# Antibody Fv design against a Flavobacteriaceae T9SS C-terminal target domain-containing protein

Target sequence: MKQKYILYILFSLFISVSGIAQEKKNTSTKTDGIEGLQIFPNPVTNGRIYISTDQNSNSREVEIYDMLGKKVYEVTLYGNNKEINISNLNPGIYLIKVKENNTSATRKLVIK

Starting Fv, numbered sequentially along each chain: VH: QVQLQQSRAELARPGASVKMSCKASGYTGNNYDVQWVKQRPGQALEWIGYINDNRGKNKNNQKFKDKATLTADKSSSTAYMQLSSLTSDDSAVYYCARITTTRDYWGQGTTLTVSS VL: DIVLTQSPAILSVTPGDSVSLSCRASQSEDKVVHWYQQRSHESPRLLITYISFLFSGIPSRFSGNGSGTDFTLNINSVETEDFGMYFCQQGTKQNDTFGGGTKLEIK

All structures and binding effects described here were predicted by computation, not measured.

## 1. Heavy-chain Thr101Gly with light-chain Ser52Asp and Asp96Leu

These mutations lay in CDR-H3, CDR-L2 and CDR-L3, respectively. The starting design had no reliable pose from which to assign contacts.

The variant was a much better predicted binder and became the reference. Heavy-chain Gly101 grazed target Gly92, Ile93 and Val110, light-chain Leu96 packed against target Leu68, and light-chain Asp52 made no stable contact. Replacing a charge with a hydrophobic side chain plausibly suited target Leu68, but no mutation could be credited alone.

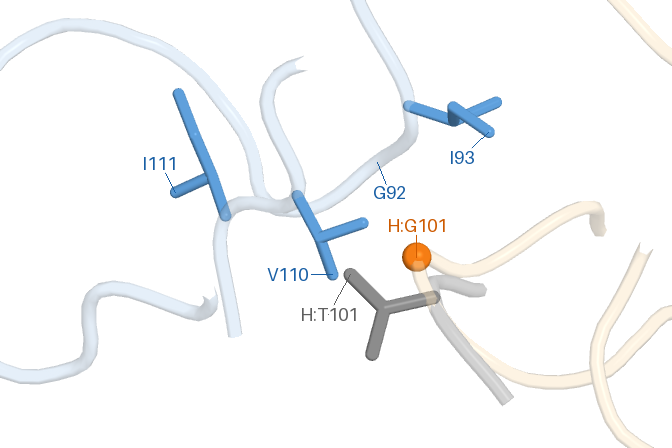
Heavy-chain Thr101Gly near target Gly92, Ile93 and Val110, with the old binder overlaid on the new pose (old side chain gray, new orange, target blue). Throughout, dashed lines are the polar contacts of just the one model drawn; some don't hold up in repeat predictions, and the text doesn't count them.

## 2. Heavy-chain Thr102Leu

In the reference, this CDR-H3 threonine only brushed target Val110.

Leucine was predicted to be strongly advantageous, and this variant became the reference. It packed against target Pro91, Gly92 and Lys112, probably offering more nonpolar surface than threonine. The pose shifted, bringing heavy-chain Tyr32 against target Asn90 and heavy-chain Asp33 against target Leu68, though also near the like-charged target Asp66.

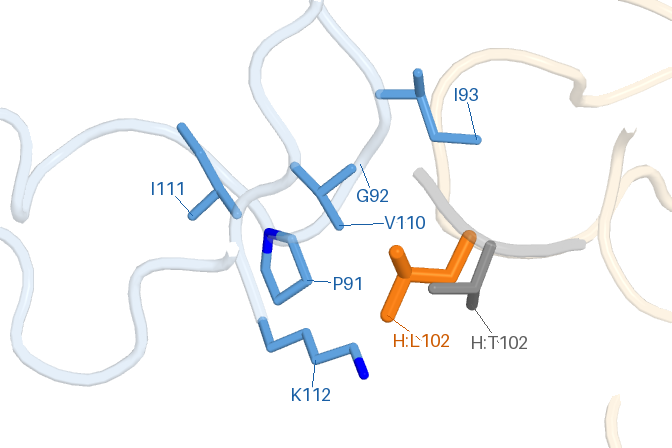
Heavy-chain Thr102Leu near target Pro91, Gly92 and Lys112, with the old binder overlaid on the new pose.

## 3. Heavy-chain Asn31Gly

Asn31 in CDR-H1 hydrogen-bonded to target Asn90 through its own backbone.

The mutation was predicted to be tolerated, with no gain, so the reference stood. Glycine kept the bond, suggesting that the side chain was dispensable.

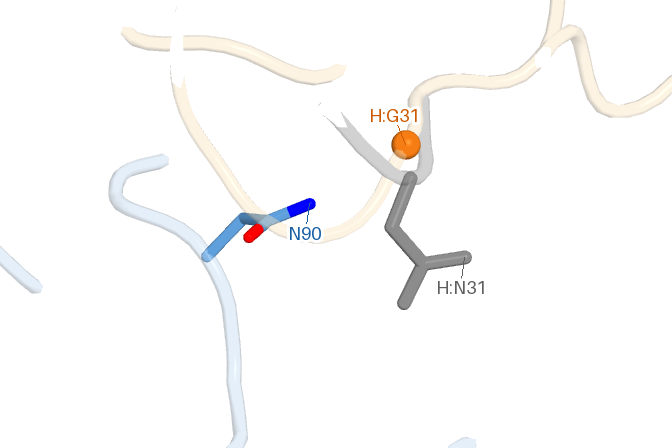
Heavy-chain Asn31Gly beside target Asn90.

## 4. Light-chain Tyr50Pro

This CDR-L2 tyrosine hydrogen-bonded to the backbone of target Asp66, Met67 and Ile93, and packed against target Met67, Ile93, Tyr94, Leu95 and Lys108.

Proline was predicted to be severely damaging and was dropped. No reliable pose remained, probably because proline has neither the reach of an aromatic ring nor a hydrogen-bond donor.

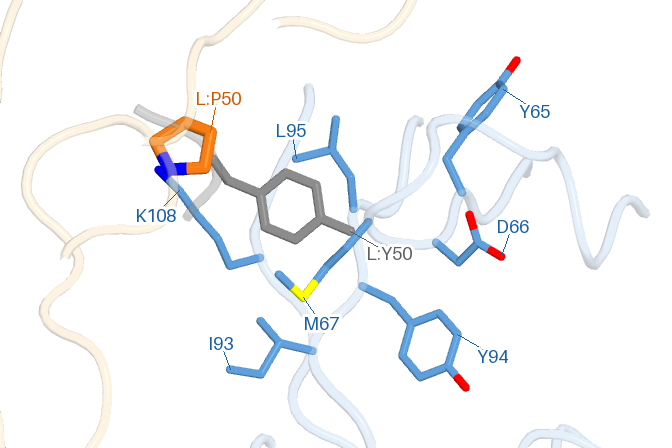
Light-chain Tyr50Pro overlaid on the reference pose near target Asp66, Met67 and Ile93.

## 5. Light-chain Asp52Arg

In the current reference, Asp52 formed a salt bridge with target Lys108.

Reversing the charge gave a poorer predicted binder, which was not kept. Arginine merely grazed target Thr106, and in the shifted pose light-chain Tyr50 lost its packing against target Lys108, while light-chain Phe53 left target Ile93 and Val110. Repulsion from the lysine may have loosened the loop's hold.

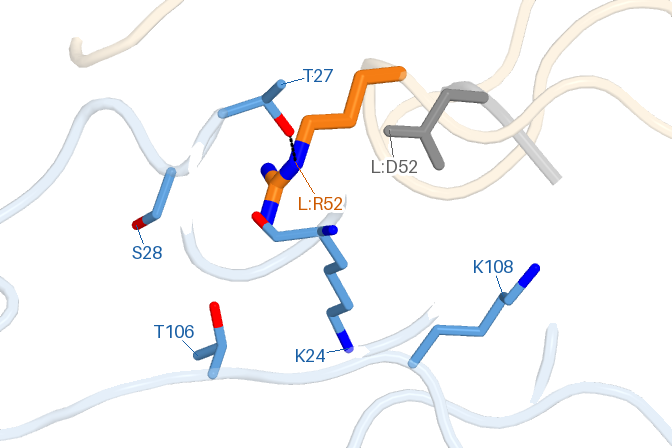
Light-chain Asp52Arg near target Thr106 and Lys108.

## 6. Heavy-chain Tyr32Ser with light-chain Tyr50Pro and Gly91Arg

Heavy-chain Tyr32 in CDR-H1 rested against target Asn90. Light-chain Tyr50 gripped the surface around target Met67 and Ile93, and light-chain Gly91 in CDR-L3 lightly touched target Leu68 and Gly69.

This was a far poorer predicted binder, and the reference was unchanged. It had no dependable pose. Tyr50Pro had done that alone, so little could be learned about the other mutations.

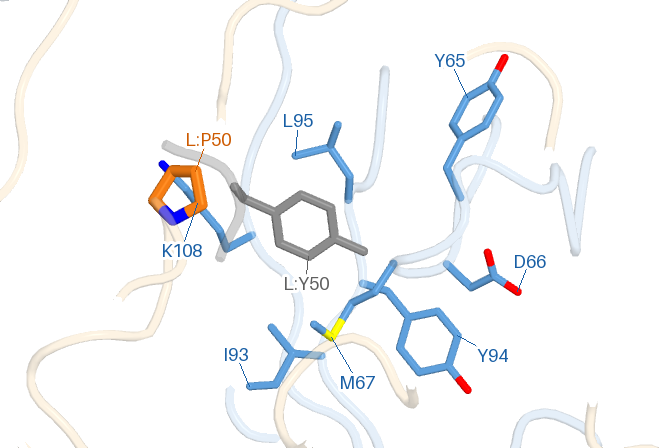
Light-chain Tyr50Pro overlaid on the reference pose near target Met67, Ile93 and Tyr94.

## 7. Heavy-chain Tyr32Met with light-chain Asp52Asn and Phe53Leu

Heavy-chain Tyr32 contacted target Asn90, and light-chain Asp52 paired with target Lys108. Light-chain Phe53 in CDR-L2 covered target Ile93, Lys108 and Val110.

The combination was predicted to be highly damaging and was discarded. Heavy-chain Met32 and light-chain Asn52 made no lasting contacts, light-chain Leu53 reached only target Lys108, and the pose moved. Losing the salt bridge and aromatic packing together was a likely cause.

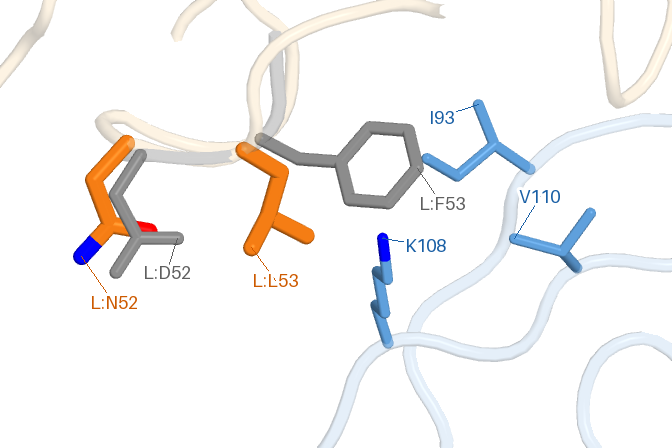
Light-chain Phe53Leu and Asp52Asn near target Ile93, Lys108 and Val110.

## 8. Heavy-chain Gly101Asn

Gly101 made only glancing contact with target Met67, Pro91, Gly92 and Ile93.

Asparagine made a much poorer predicted binder, so glycine stayed. The new side chain packed against target Pro91 and Gly92, but the pose shifted and heavy-chain Asp33, Ile99 and Thr100 lost their packing against target Leu68. Glycine's small size or flexibility probably let CDR-H3 sit close.

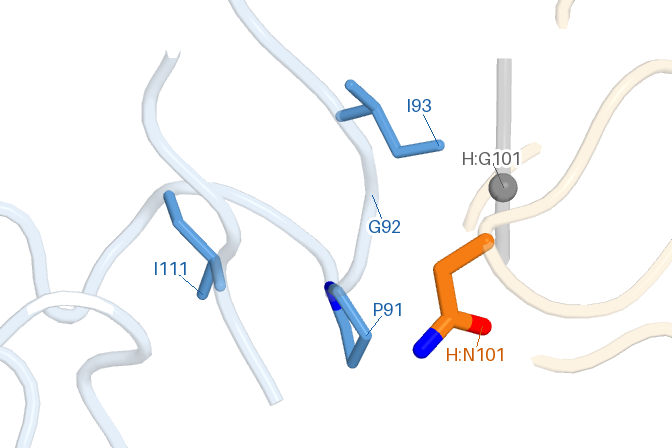
Heavy-chain Gly101Asn near target Pro91, Gly92 and Ile93.

## 9. Light-chain Gly91Arg

This glycine lay just within reach of target Leu68 and Gly69.

On its own, arginine was predicted to be severely damaging and was rejected. No reliable pose was found. A long, charged side chain was probably hard to accommodate beside the nonpolar target Leu68.

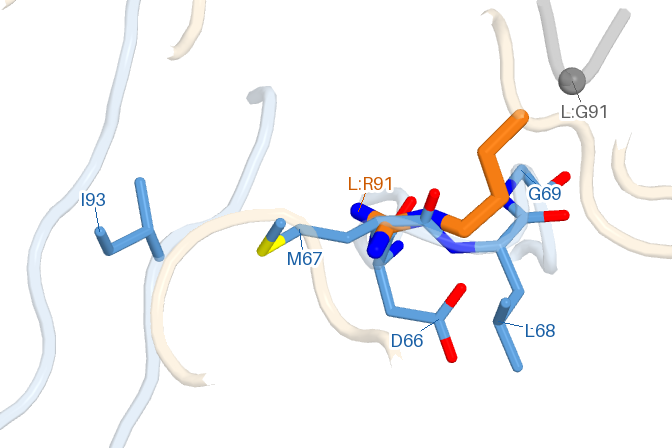
Light-chain Gly91Arg overlaid on the reference pose near target Leu68 and Gly69.

## 10. Heavy-chain Leu102His with light-chain Tyr50Trp and Gly91Met

Heavy-chain Leu102 packed against target Pro91, Gly92 and Lys112. Light-chain Tyr50 bonded to the backbone of target Asp66, Met67 and Ile93, and light-chain Gly91 skimmed target Leu68 and Gly69.

Together the mutations were predicted to be neutral, leaving the reference in place. Heavy-chain His102 packed against target Gly92 and hydrogen-bonded to the backbone of target Ile111. Light-chain Trp50 retained tyrosine's packing and the bond to target Ile93, while light-chain Met91 packed against target Leu68 and Gly69.

The pose shifted, and heavy-chain Ile99 and Thr100 left target Leu68, so gains may have offset losses. Light-chain position 91 could apparently hold an uncharged side chain in this setting.

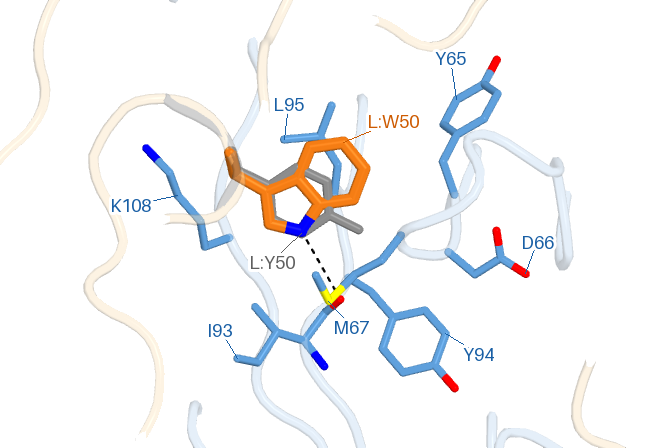
Light-chain Tyr50Trp near target Asp66, Met67, Ile93 and Tyr94.

## 11. Heavy-chain Tyr32Trp and Gly101Ile with light-chain Tyr50Phe

Heavy-chain Tyr32 leaned on target Asn90, and heavy-chain Gly101 grazed target Met67 and Pro91 through Ile93. Light-chain Tyr50 combined ring packing with hydrogen bonds to the target backbone.

The result was a far poorer predicted binder and was set aside. In a shifted pose, heavy-chain Trp32 had no stable contact, and heavy-chain Ile101 packed against target Gly92, Val110 and Lys112. Light-chain Phe50 kept most of the packing but, lacking the hydroxyl, lost the hydrogen bonds. That loss and the bulk at heavy-chain position 101 were both plausible causes.

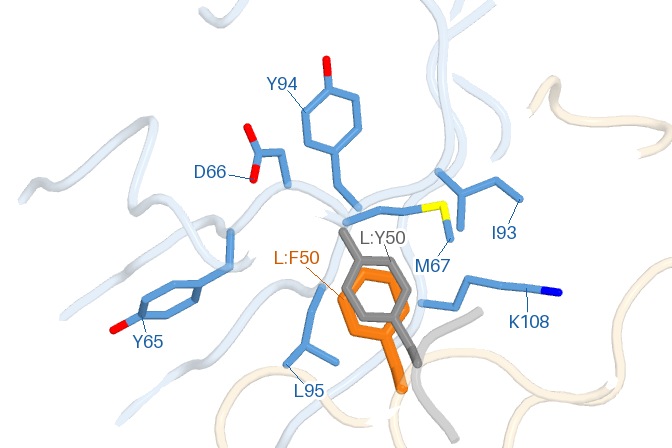
Light-chain Tyr50Phe near target Asp66, Met67 and Ile93.

## 12. Heavy-chain Asn30Thr and Thr100Ser with light-chain Phe53Tyr

The backbone of heavy-chain Asn30 in CDR-H1 bonded to target Asn90, and heavy-chain Thr100 in CDR-H3 packed against target Leu68. Light-chain Phe53 lay across target Ile93, Lys108 and Val110.

These mutations were predicted to be tolerated but did not displace the reference. Heavy-chain Thr30 kept the backbone bond and light-chain Tyr53 kept the ring contacts, although heavy-chain Ser100 only brushed target Leu68 and nearby residues. The substitutions seemed conservative enough to preserve the interface.

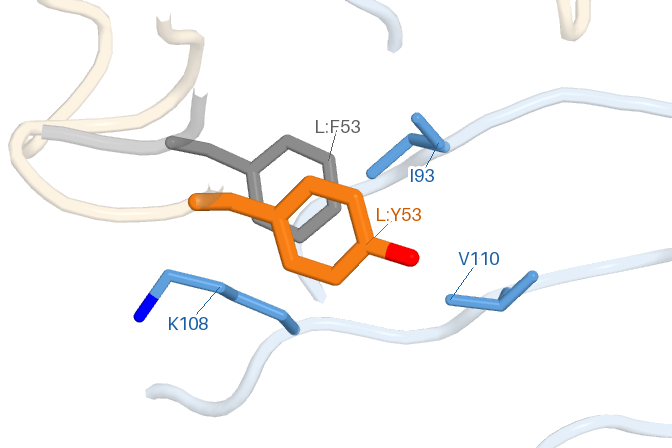
Light-chain Phe53Tyr near target Ile93, Lys108 and Val110.

## 13. Heavy-chain Leu102Met

Leu102 sat against target Pro91, Gly92 and Lys112.

With methionine the design was a poorer predicted binder, and leucine was retained. Methionine packed against target Ile93 instead. As the pose moved, heavy-chain Ile99 and Thr100 left target Leu68, and light-chain Phe55 left target Met67. New contacts elsewhere apparently did not compensate, suggesting that shape mattered beyond hydrophobicity.

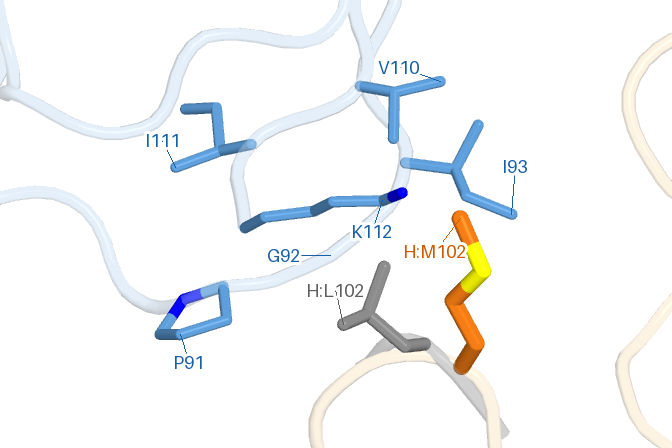
Heavy-chain Leu102Met near target Pro91, Gly92, Ile93 and Lys112.

## 14. Heavy-chain Asn31Thr with light-chain Tyr50Thr and Asp52Glu

Heavy-chain Asn31 made a backbone bond to target Asn90. Light-chain Tyr50 packed around target Met67 and Ile93, and light-chain Asp52 bridged to target Lys108.

The set was predicted to be very damaging and was not carried forward. No trustworthy pose emerged. Losing the tyrosine ring was the likeliest cause, given the proline result, though it was not isolated here.

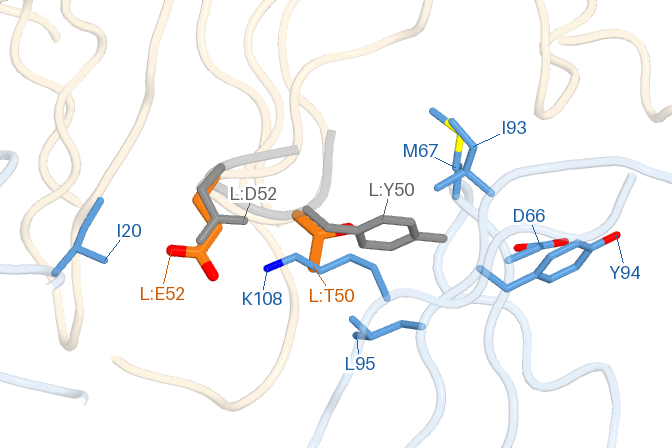
Light-chain Tyr50Thr and Asp52Glu overlaid on the reference pose near target Met67, Ile93 and Lys108.

## 15. Heavy-chain Asn30His with light-chain Phe55Met and Gly91Asp

Heavy-chain Asn30 bonded through its backbone to target Asn90. Light-chain Phe55 in CDR-L2 packed against target Met67 and Ile93, and light-chain Gly91 grazed target Leu68 and Gly69.

A much poorer predicted binder resulted, so the reference held. Without a reliable pose, contacts could not explain the loss. A charge beside target Leu68, as with arginine, or removal of the phenylalanine ring could have contributed.

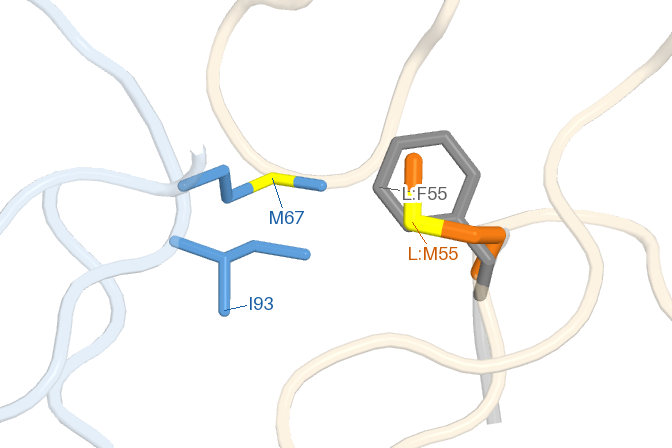
Light-chain Phe55Met overlaid on the reference pose near target Met67 and Ile93.

## 16. Heavy-chain Asn30Thr and Leu102Ala with light-chain Phe55Leu

Heavy-chain Asn30 bonded to target Asn90, and heavy-chain Leu102 covered target Pro91, Gly92 and Lys112. Light-chain Phe55 rested on target Met67 and Ile93.

The variant was predicted to be damaging and was not adopted. Heavy-chain Thr30 preserved its bond, but in the shifted pose heavy-chain Ala102 only skimmed target Pro91, Gly92 and Ile93, and light-chain Leu55 just reached target Ile93. Reduced packing at either site probably accounted for the decline.

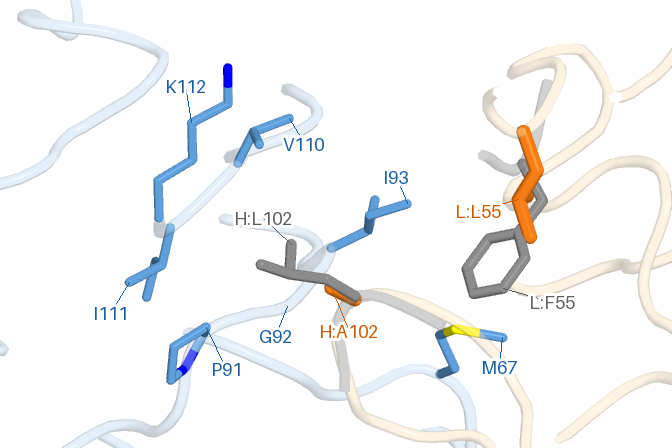
Heavy-chain Leu102Ala and light-chain Phe55Leu near target Met67, Pro91, Gly92 and Ile93.

## Final design and target preferences

Variant 2 was the best design, carrying heavy-chain Thr101Gly and Thr102Leu with light-chain Ser52Asp and Asp96Leu. It was a far better predicted binder than the start, with a moderately confident interface.

Final sequence: VH: QVQLQQSRAELARPGASVKMSCKASGYTGNNYDVQWVKQRPGQALEWIGYINDNRGKNKNNQKFKDKATLTADKSSSTAYMQLSSLTSDDSAVYYCARITGLRDYWGQGTTLTVSS VL: DIVLTQSPAILSVTPGDSVSLSCRASQSEDKVVHWYQQRSHESPRLLITYIDFLFSGIPSRFSGNGSGTDFTLNINSVETEDFGMYFCQQGTKQNLTFGGGTKLEIK

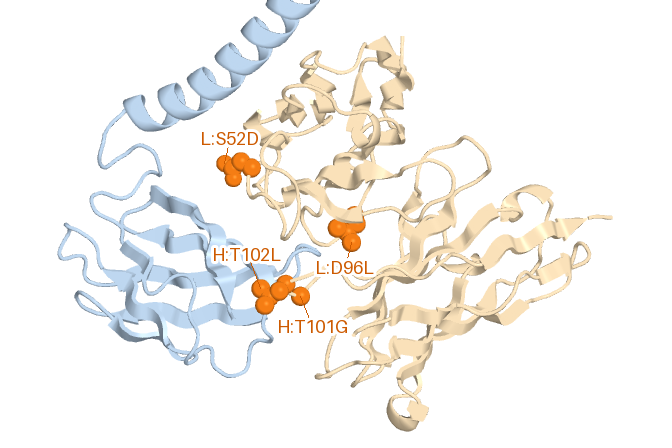
The final complex, with the target pale blue, the binder pale orange and the side chains that differ from the start as orange spheres.

Around target Met67 and Ile93, the predictions favored an aromatic hydrogen-bond donor at light-chain position 50: tyrosine, or possibly tryptophan. They also favored rings at light-chain positions 53 and 55, though these were only changed in combinations, and aspartate at light-chain position 52 facing target Lys108.

Target Leu68 was enclosed by light-chain Leu96 and heavy-chain Asp33, Tyr50, Ile99 and Thr100, with Asp33 also pairing with target Lys70. Beside target Pro91 and Gly92, the predictions favored heavy-chain Gly101 followed by Leu102. Heavy-chain positions 30 and 31 held target Asn90 through their backbones and accepted some substitutions, whereas every variant replacing heavy-chain Tyr32 was a poorer predicted binder, always alongside other mutations.

The predictions argued against larger side chains at heavy-chain position 101, methionine at heavy-chain position 102, loss of the ring at light-chain position 50, a positive charge at light-chain position 52, and arginine, or perhaps any charge, at light-chain position 91.